Mutating a minibinder against a PRC-barrel domain-containing protein

The target is a PRC-barrel domain-containing protein: MRIGDMKHKEIINILDGSRLGYICDVEIDWSQGKVKTLIVPGPGKVMGLFGRELEYIIPWENIRKIGEDTILVELNPGEH

Starting binder: NNGPPSEEEEMQVFLIMLVLSLLSKSTLKKIVRAGFDNAEEMRRALLRIAREDKSLSQKERGYLIVIANALLEISHESSFRRIRSYLEQLANQ

Here is the predicted structure of the unmutated complex.
């Protein structure tokens, strides 16, 4: 089994079927020494936000299933 | 220990492999050089590196601590071998 593709698993939101992309970073809960969130780059900059980059922030507890090529998460599509 | 790892252990394996993939190549090589044959030895090596290596960023120091904590939940040798194999793969890219 190829193991070197951990960051190449695609994040899928099960609430609406959207493909969110790939994990680029995590946020650490320093008080507990645990991963708090997964960070996924969003659809790019929105000019009305003067170049602010958009990111999907996925709580660790919202991971529902980890497959061979995908990670299924539950993310409210009305919140960014 | 005679069955497959639990879902909870598989989540810890995933967490460990994910955070390993975020480490720099130089830090990965330091971990490999420490040498270990099981999860407890790996945990101790990571904590030693996190405590003693002055060149680590605070971010990577935290990553090592997160991995070390997750290793407490690894009970199957097959889980540890997957983690070690992935670490070695990352370090040798």
């Amino acid at each position: 089994m190829r193991i070197g593709d951990m960051k190449h698993k695609e994040i899928i939101n099960i609430l609406d079927g959207s493909r969110l992309g790939y994990i680029c970073d995590v946020e650490i809960d320093w008080s507990q020494g645990k991963v708090k969130t997964l960070i996924v780059p969003g659809p790019g900059k929105v000019m009305g936000l003067f170049g602010r980059e958009l990111e999907y922030i996925i709580p660790w507890e919202n991971i529902r299933k980890i497959g061979e090529d995908t990670i299924l998460v539950e993310l409210n599509p009305g919140e960014h | 220990n005679n069955g497959p790892p639990s879902e909870e252990e598989e989540m810890q394996v995933f967490l460990i492999m994910l955070v390993l993939s975020l480490l720099s190549k130089s830090t990965l090589k330091k971990i490999v050089r420490a040498g270990f044959d099981n999860a407890e030895e790996m945990r101790r090596a990571l904590l030693r590196i996190a405590r003693e290596d002055k060149s680590l960023s605070q971010k990577e120091r935290g990553y090592l601590i997160v991995i070390a904590n997750a290793l407490l939940e690894i009970s199957h040798e097959s889980s540890f071998r997957r983690i070690r194999s992935y670490l070695e793969q990352l370090a040798n890219q």

All structures and binding outcomes here are computed predictions, not measurements.

1. Q: In binder helix 1, Leu15 touches target Val35 and Trp60, Leu18 touches Ile23 and Val26, Ser21 touches Lys7, and Leu22 touches Lys7, Asp25 and Val26. Can L15F, L18P, S21N and L22A together be regarded as beneficial? A: No, they are predicted to be severely detrimental, so the starting design remains the incumbent, the best so far. No reliable binding pose emerges. Proline may disrupt the helix, but no single mutation can be blamed.

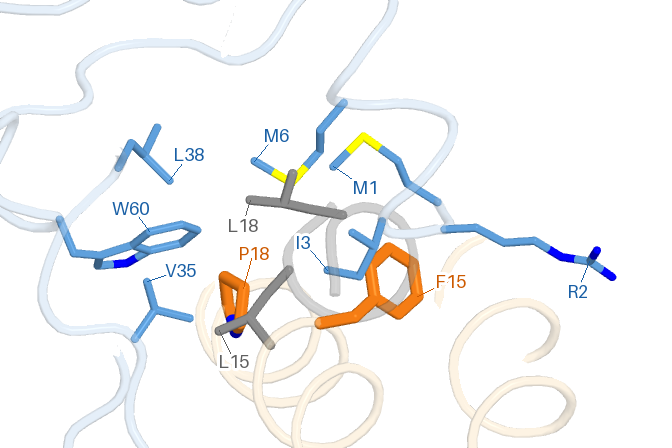
L15F and L18P near target Met6, Val35 and Trp60, with old side chains gray, new ones orange and target residues blue. The close-ups each come from a single predicted structure, whose polar contacts are dashed; the discussion ignores those that don't recur across predictions.

2. Q: Binder Lys59, in helix 4, forms a salt bridge with target Asp25. True or false: K59E would outperform the incumbent. A: False, it is predicted to underperform. Its placement becomes uncertain, probably because like charges now face each other.

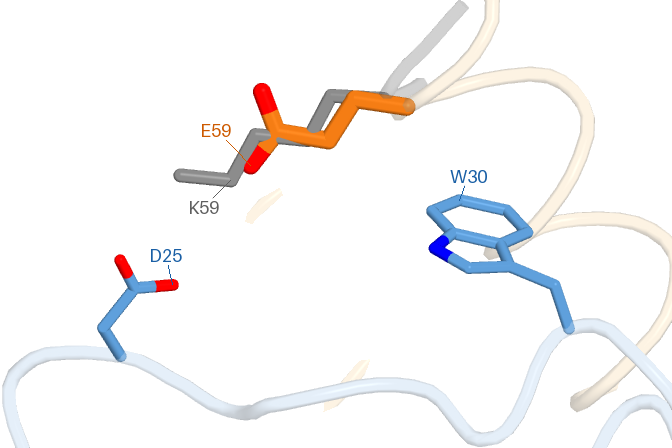
K59E beside target Asp25 and Trp30.

3. Q: Binder Arg82, in helix 5, only grazes target Met1. Is R82E worth making? A: Not for binding; little change is expected, and the incumbent stays. Glu82 brushes target Met1 and Ile3, while binder Tyr86 gains contact with target Asp5 and a hydrogen bond to the Met6 backbone. These additions apparently count for little.

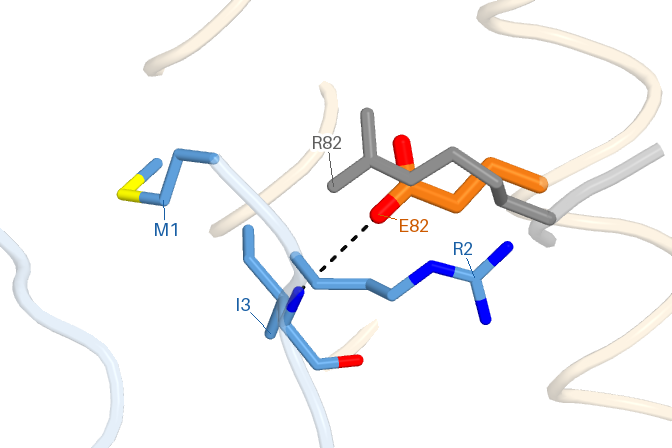
R82E beside target Met1, Arg2 and Ile3.

4. Q: Binder Leu15 rests against target Val35 and Trp60. After L15N, does the binder attach better? A: No, it is predicted to attach far less well, with no dependable pose. Asparagine may be too short and polar to maintain that packing.

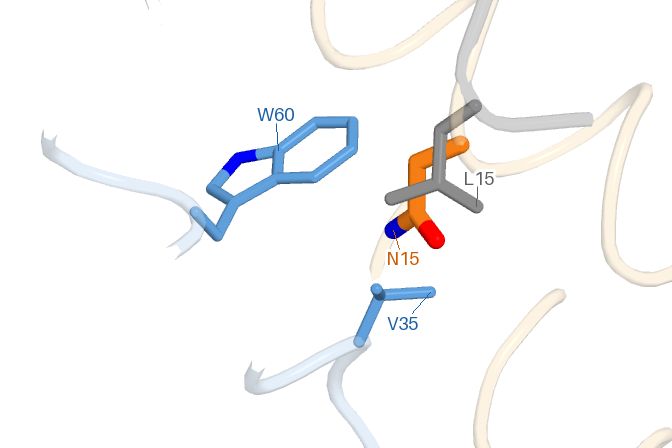
L15N beside target Val35 and Trp60.

5. Q: Binder Phe14 contacts target Met6, Trp60, Ile66 and Ile71, Met17 contacts Met6, Leu22 contacts Lys7, Asp25 and Val26, and Asn69 hydrogen-bonds to the target's Gly33 backbone. Is combining F14L, M17F, L22V and N69F beneficial, detrimental or neutral? A: Strongly detrimental, by prediction. The mutant cannot be placed reliably. Reduced packing at 14 and 22 and removal of the amide at 69 could all contribute.

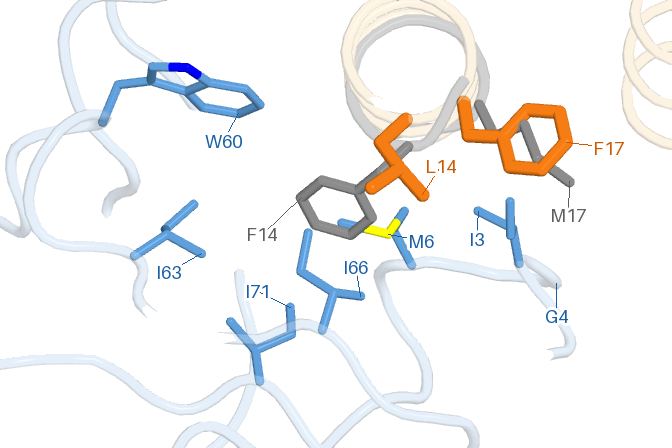
F14L and M17F near target Met6, Trp60, Ile66 and Ile71.

6. Q: Binder Met17, in helix 1, lies against target Met6. Can M17Q be regarded as beneficial? A: No, it is predicted to be inconsequential and is not kept. Gln17 still touches target Met6, suggesting that a polar side chain of similar length can do this job.

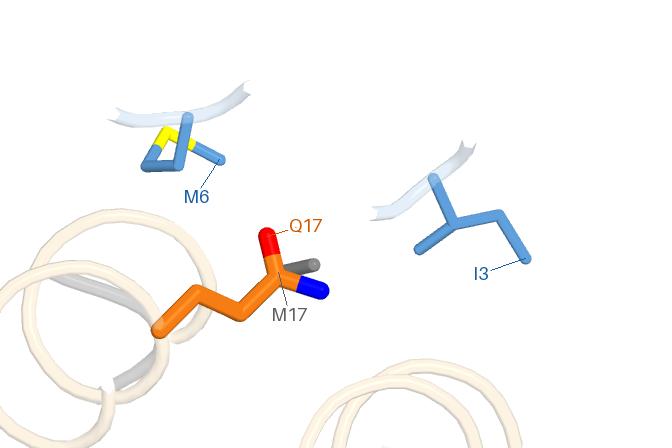
M17Q beside target Ile3 and Met6.

7. Q: Binder Leu22 sits against target Lys7, Asp25 and Val26. True or false: L22D would outperform the incumbent. A: False, weaker binding is predicted. No trustworthy pose results. Aspartate probably sacrifices nonpolar contact while bringing negative charge near target Asp25.

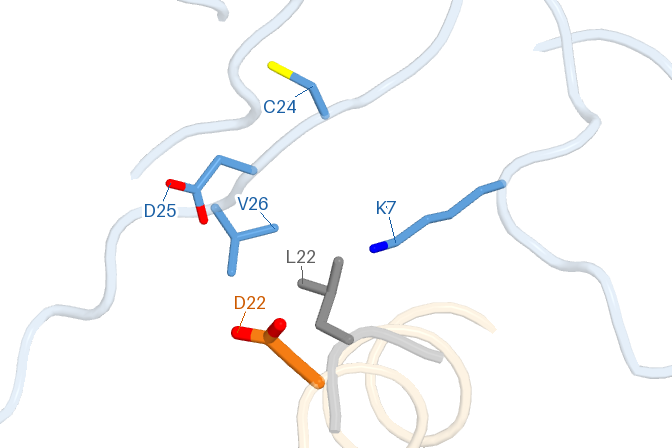
L22D beside target Lys7, Asp25 and Val26.

8. Q: Binder Phe14 meets the hydrophobic patch around target Trp60, Leu18 touches Ile23 and Val26, Gln58 skims Trp30, and Tyr86 covers Ile3, Gly4 and Met6. Are F14Q, L18F, Q58H and Y86L worth making together? A: Probably not; binding is predicted to fall. The new contacts are uncertain. Losing the aromatic rings at 14 and 86 is a plausible cause, though neither loss is tested alone.

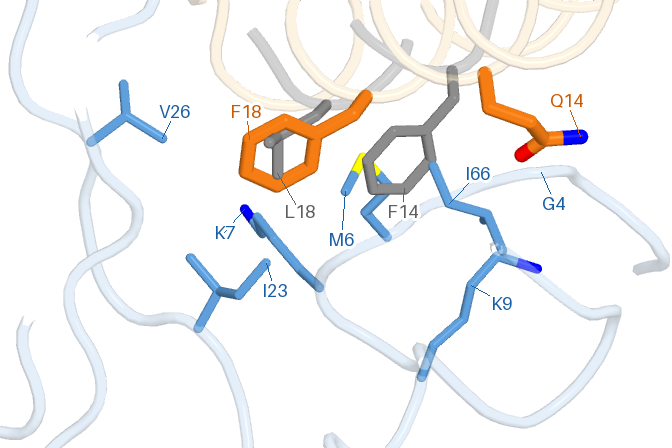
F14Q and L18F near target Met6, Ile23, Val26 and Ile66.

9. Q: Binder Phe14 and Met17 share target Met6, Leu22 adjoins target Asp25, and Gln58 hardly reaches target Trp30. After F14Y, M17L, L22E and Q58I, does the binder attach better? A: No, modelled binding is far weaker, and no convincing pose is found. An acid near target Asp25 or a hydroxyl in the hydrophobic patch may be responsible, but the effects cannot be separated.

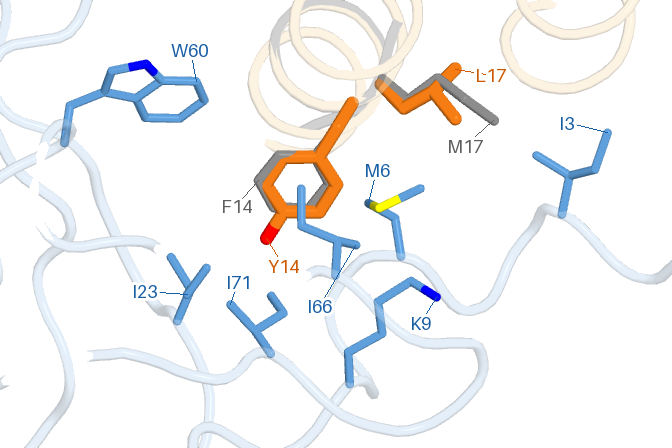
F14Y and M17L, laid onto the earlier design's pose, near target Met6, Trp60 and Ile71.

10. Q: Binder Tyr63, in helix 4, hydrogen-bonds to target Asp25 and leans on Val26 and Ile28. Choose one label for Y63W: beneficial, detrimental or neutral. A: Detrimental, with a large predicted loss. The pose is unresolved, and the bulkier indole probably does not fit this site.

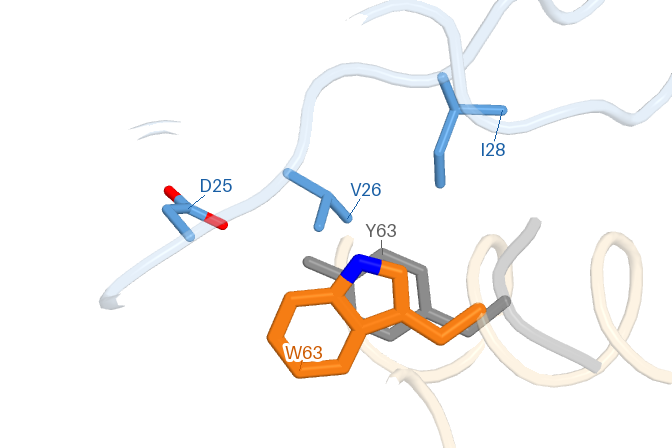
Y63W beside target Asp25, Val26 and Ile28.

11. Q: Binder Met17 and Tyr86 both touch target Met6, Leu18 touches Ile23 and Val26, and Val66 touches Ile28, Gly33 and Lys34. Can M17F, L18I, V66K and Y86L together be regarded as beneficial? A: No, they are predicted to be highly detrimental. No clear binding mode remains. Placing a long, charged lysine against target Ile28 and Lys34 is one of several possible causes.

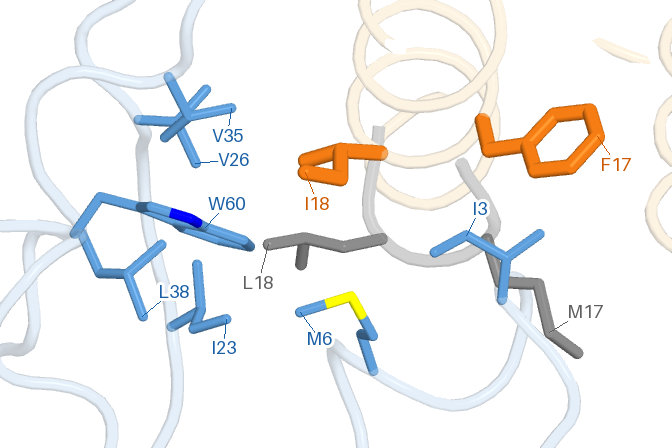
L18I and M17F near target Met6, Ile23 and Val26.

12. Q: Binder Val66, in helix 4, nestles against target Ile28, Gly33 and Lys34. True or false: V66F would outperform the incumbent. A: False, it is expected to underperform badly. Its contacts cannot be assigned reliably. Phenylalanine is also hydrophobic, so crowding against the target's strands is the likely problem.

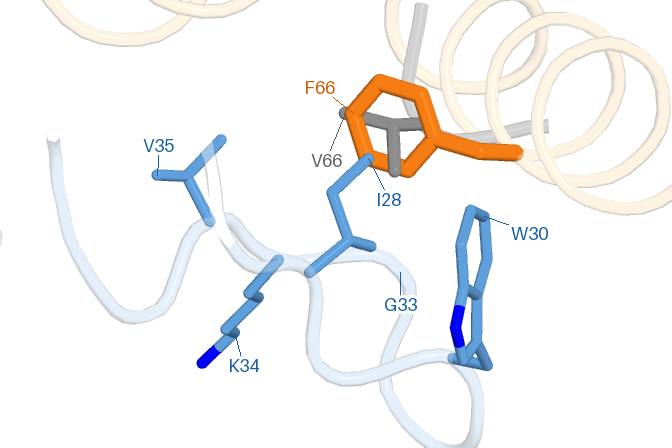
V66F beside target Ile28, Gly33 and Lys34.

13. Q: Binder Arg82 makes only glancing contact with target Met1. Is R82K worth making? A: Not for binding; no real change is expected, and the starting design remains the incumbent. Lys82 grazes target Ile3, and binder Ser21 loses contact with target Lys7. Exchanging positive side chains at a marginal contact apparently matters little.

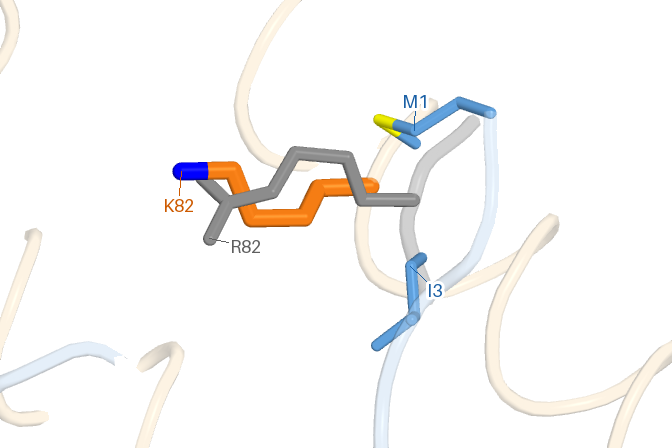
R82K beside target Met1 and Ile3.

14. Q: Binder Tyr63 lies on target Val26 and Ile28 and hydrogen-bonds to Asp25. After Y63F, does the binder attach better? A: Yes, it is predicted to attach better, and this mutant becomes the incumbent. Phe63 keeps both nonpolar contacts without the hydrogen bond. Given the tryptophan result, ring size seems to matter most, and the hydroxyl's bond may not have repaid the cost of removing it from water.

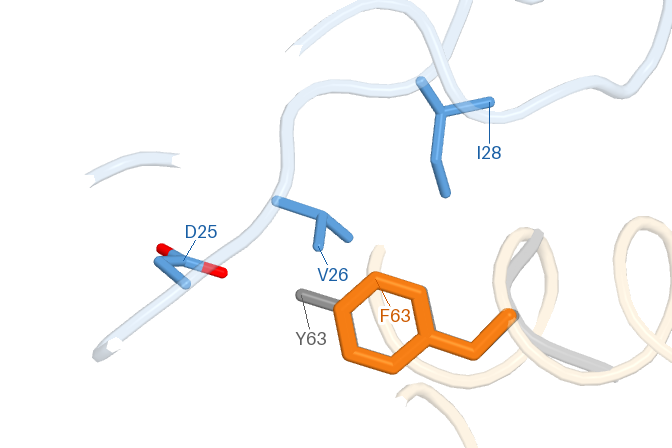
Y63F beside target Asp25, Val26 and Ile28.

15. Q: In the incumbent carrying Y63F, binder Leu15 touches target Val35 and Trp60. Choose one label for L15E: beneficial, detrimental or neutral. A: Beneficial, with a large predicted gain, and it is carried forward. Glu15 retains both contacts and adds a hydrogen bond to the target's Val35 backbone. Its methylene groups probably preserve packing while its carboxylate reaches a backbone NH, a combination the shorter asparagine may be unable to manage.

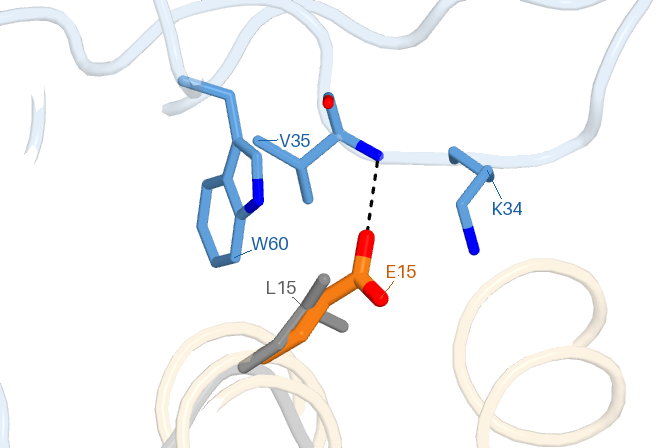
L15E beside target Lys34, Val35 and Trp60.

16. Q: Binder Met17 now touches target Ile3 and Met6, Val19 grazes Val35, Ile67 has no consistent target contact, and Arg82 rests on Ile3. Are M17A, V19L, I67A and R82E worth making together? A: Probably, yes. A gain in binding is predicted, and all four are kept. Ala17 retains only target Ile3, Leu19 settles against target Val35, and Ala67 still lacks steady contact. Glu82 lies along target Met1, Arg2 and Ile3, hydrogen-bonding to their backbone. Binder Glu10 gains target Met1 and Val13 gains Met1 and Ile3, while Tyr86 loses Asp5. A closer hold on the target's N-terminal loop may explain the gain, but no mutation earns sole credit, and R82E alone was neutral in the starting design.

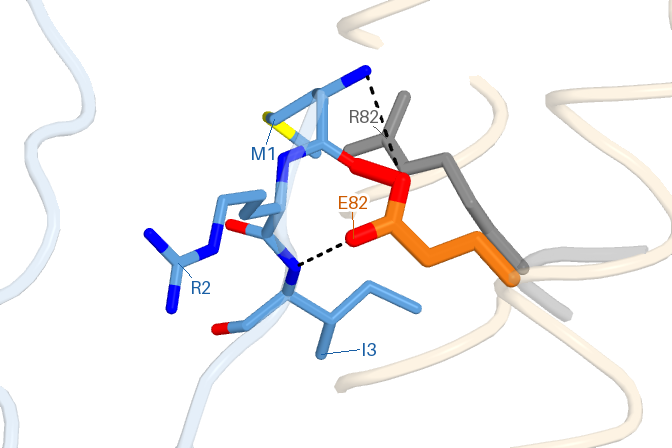
R82E beside target Met1, Arg2 and Ile3.

The best design carries L15E, M17A, V19L, Y63F, I67A and R82E, and is predicted to bind far better than the start: NNGPPSEEEEMQVFEIALLLSLLSKSTLKKIVRAGFDNAEEMRRALLRIAREDKSLSQKERGFLIVAANALLEISHESSFREIRSYLEQLANQ

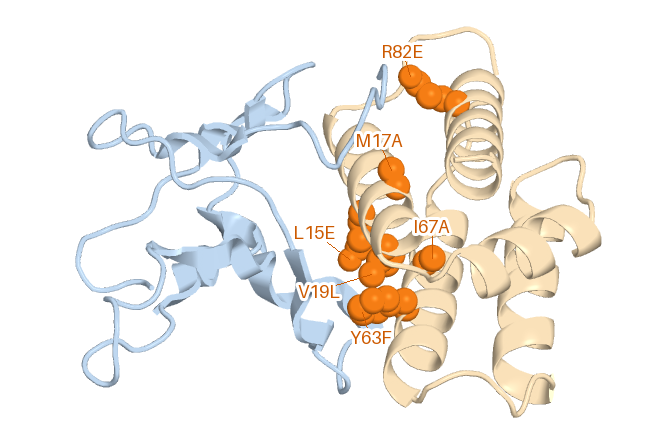
The final complex, with the target pale blue, the binder pale orange and side chains that differ from the start as orange spheres.

The predictions favor a closely fitted hydrophobic interface, supplemented by hydrogen bonds to the target's backbone. In binder helix 1, nonpolar Met11 and Phe14 cover the patch around target Trp60 and Ile66, while Leu18 and Leu22 cover target Val26. Of these four positions, only 22 is tested alone. Binder position 15 does best with glutamate, which both packs and reaches the target's Val35 backbone.

In binder helix 4, the predictions favor phenylalanine at 63 and compact valine at 66 against target Ile28, with Lys59 paired to target Asp25 and Asn69 bonded to the target's Gly33 backbone. Binder Glu82 and Tyr86 hold the target's N-terminal loop, although Glu82 is favored only as part of a set with Ala17, Leu19 and Ala67.

The predictions disfavor acidic residues at binder positions 22 and 59, near target Asp25, as well as asparagine at 15, tryptophan at 63 and phenylalanine at 66. Proline within helix 1 and loss of the rings at 14 and 86 also look risky, though that evidence comes only from combined mutations.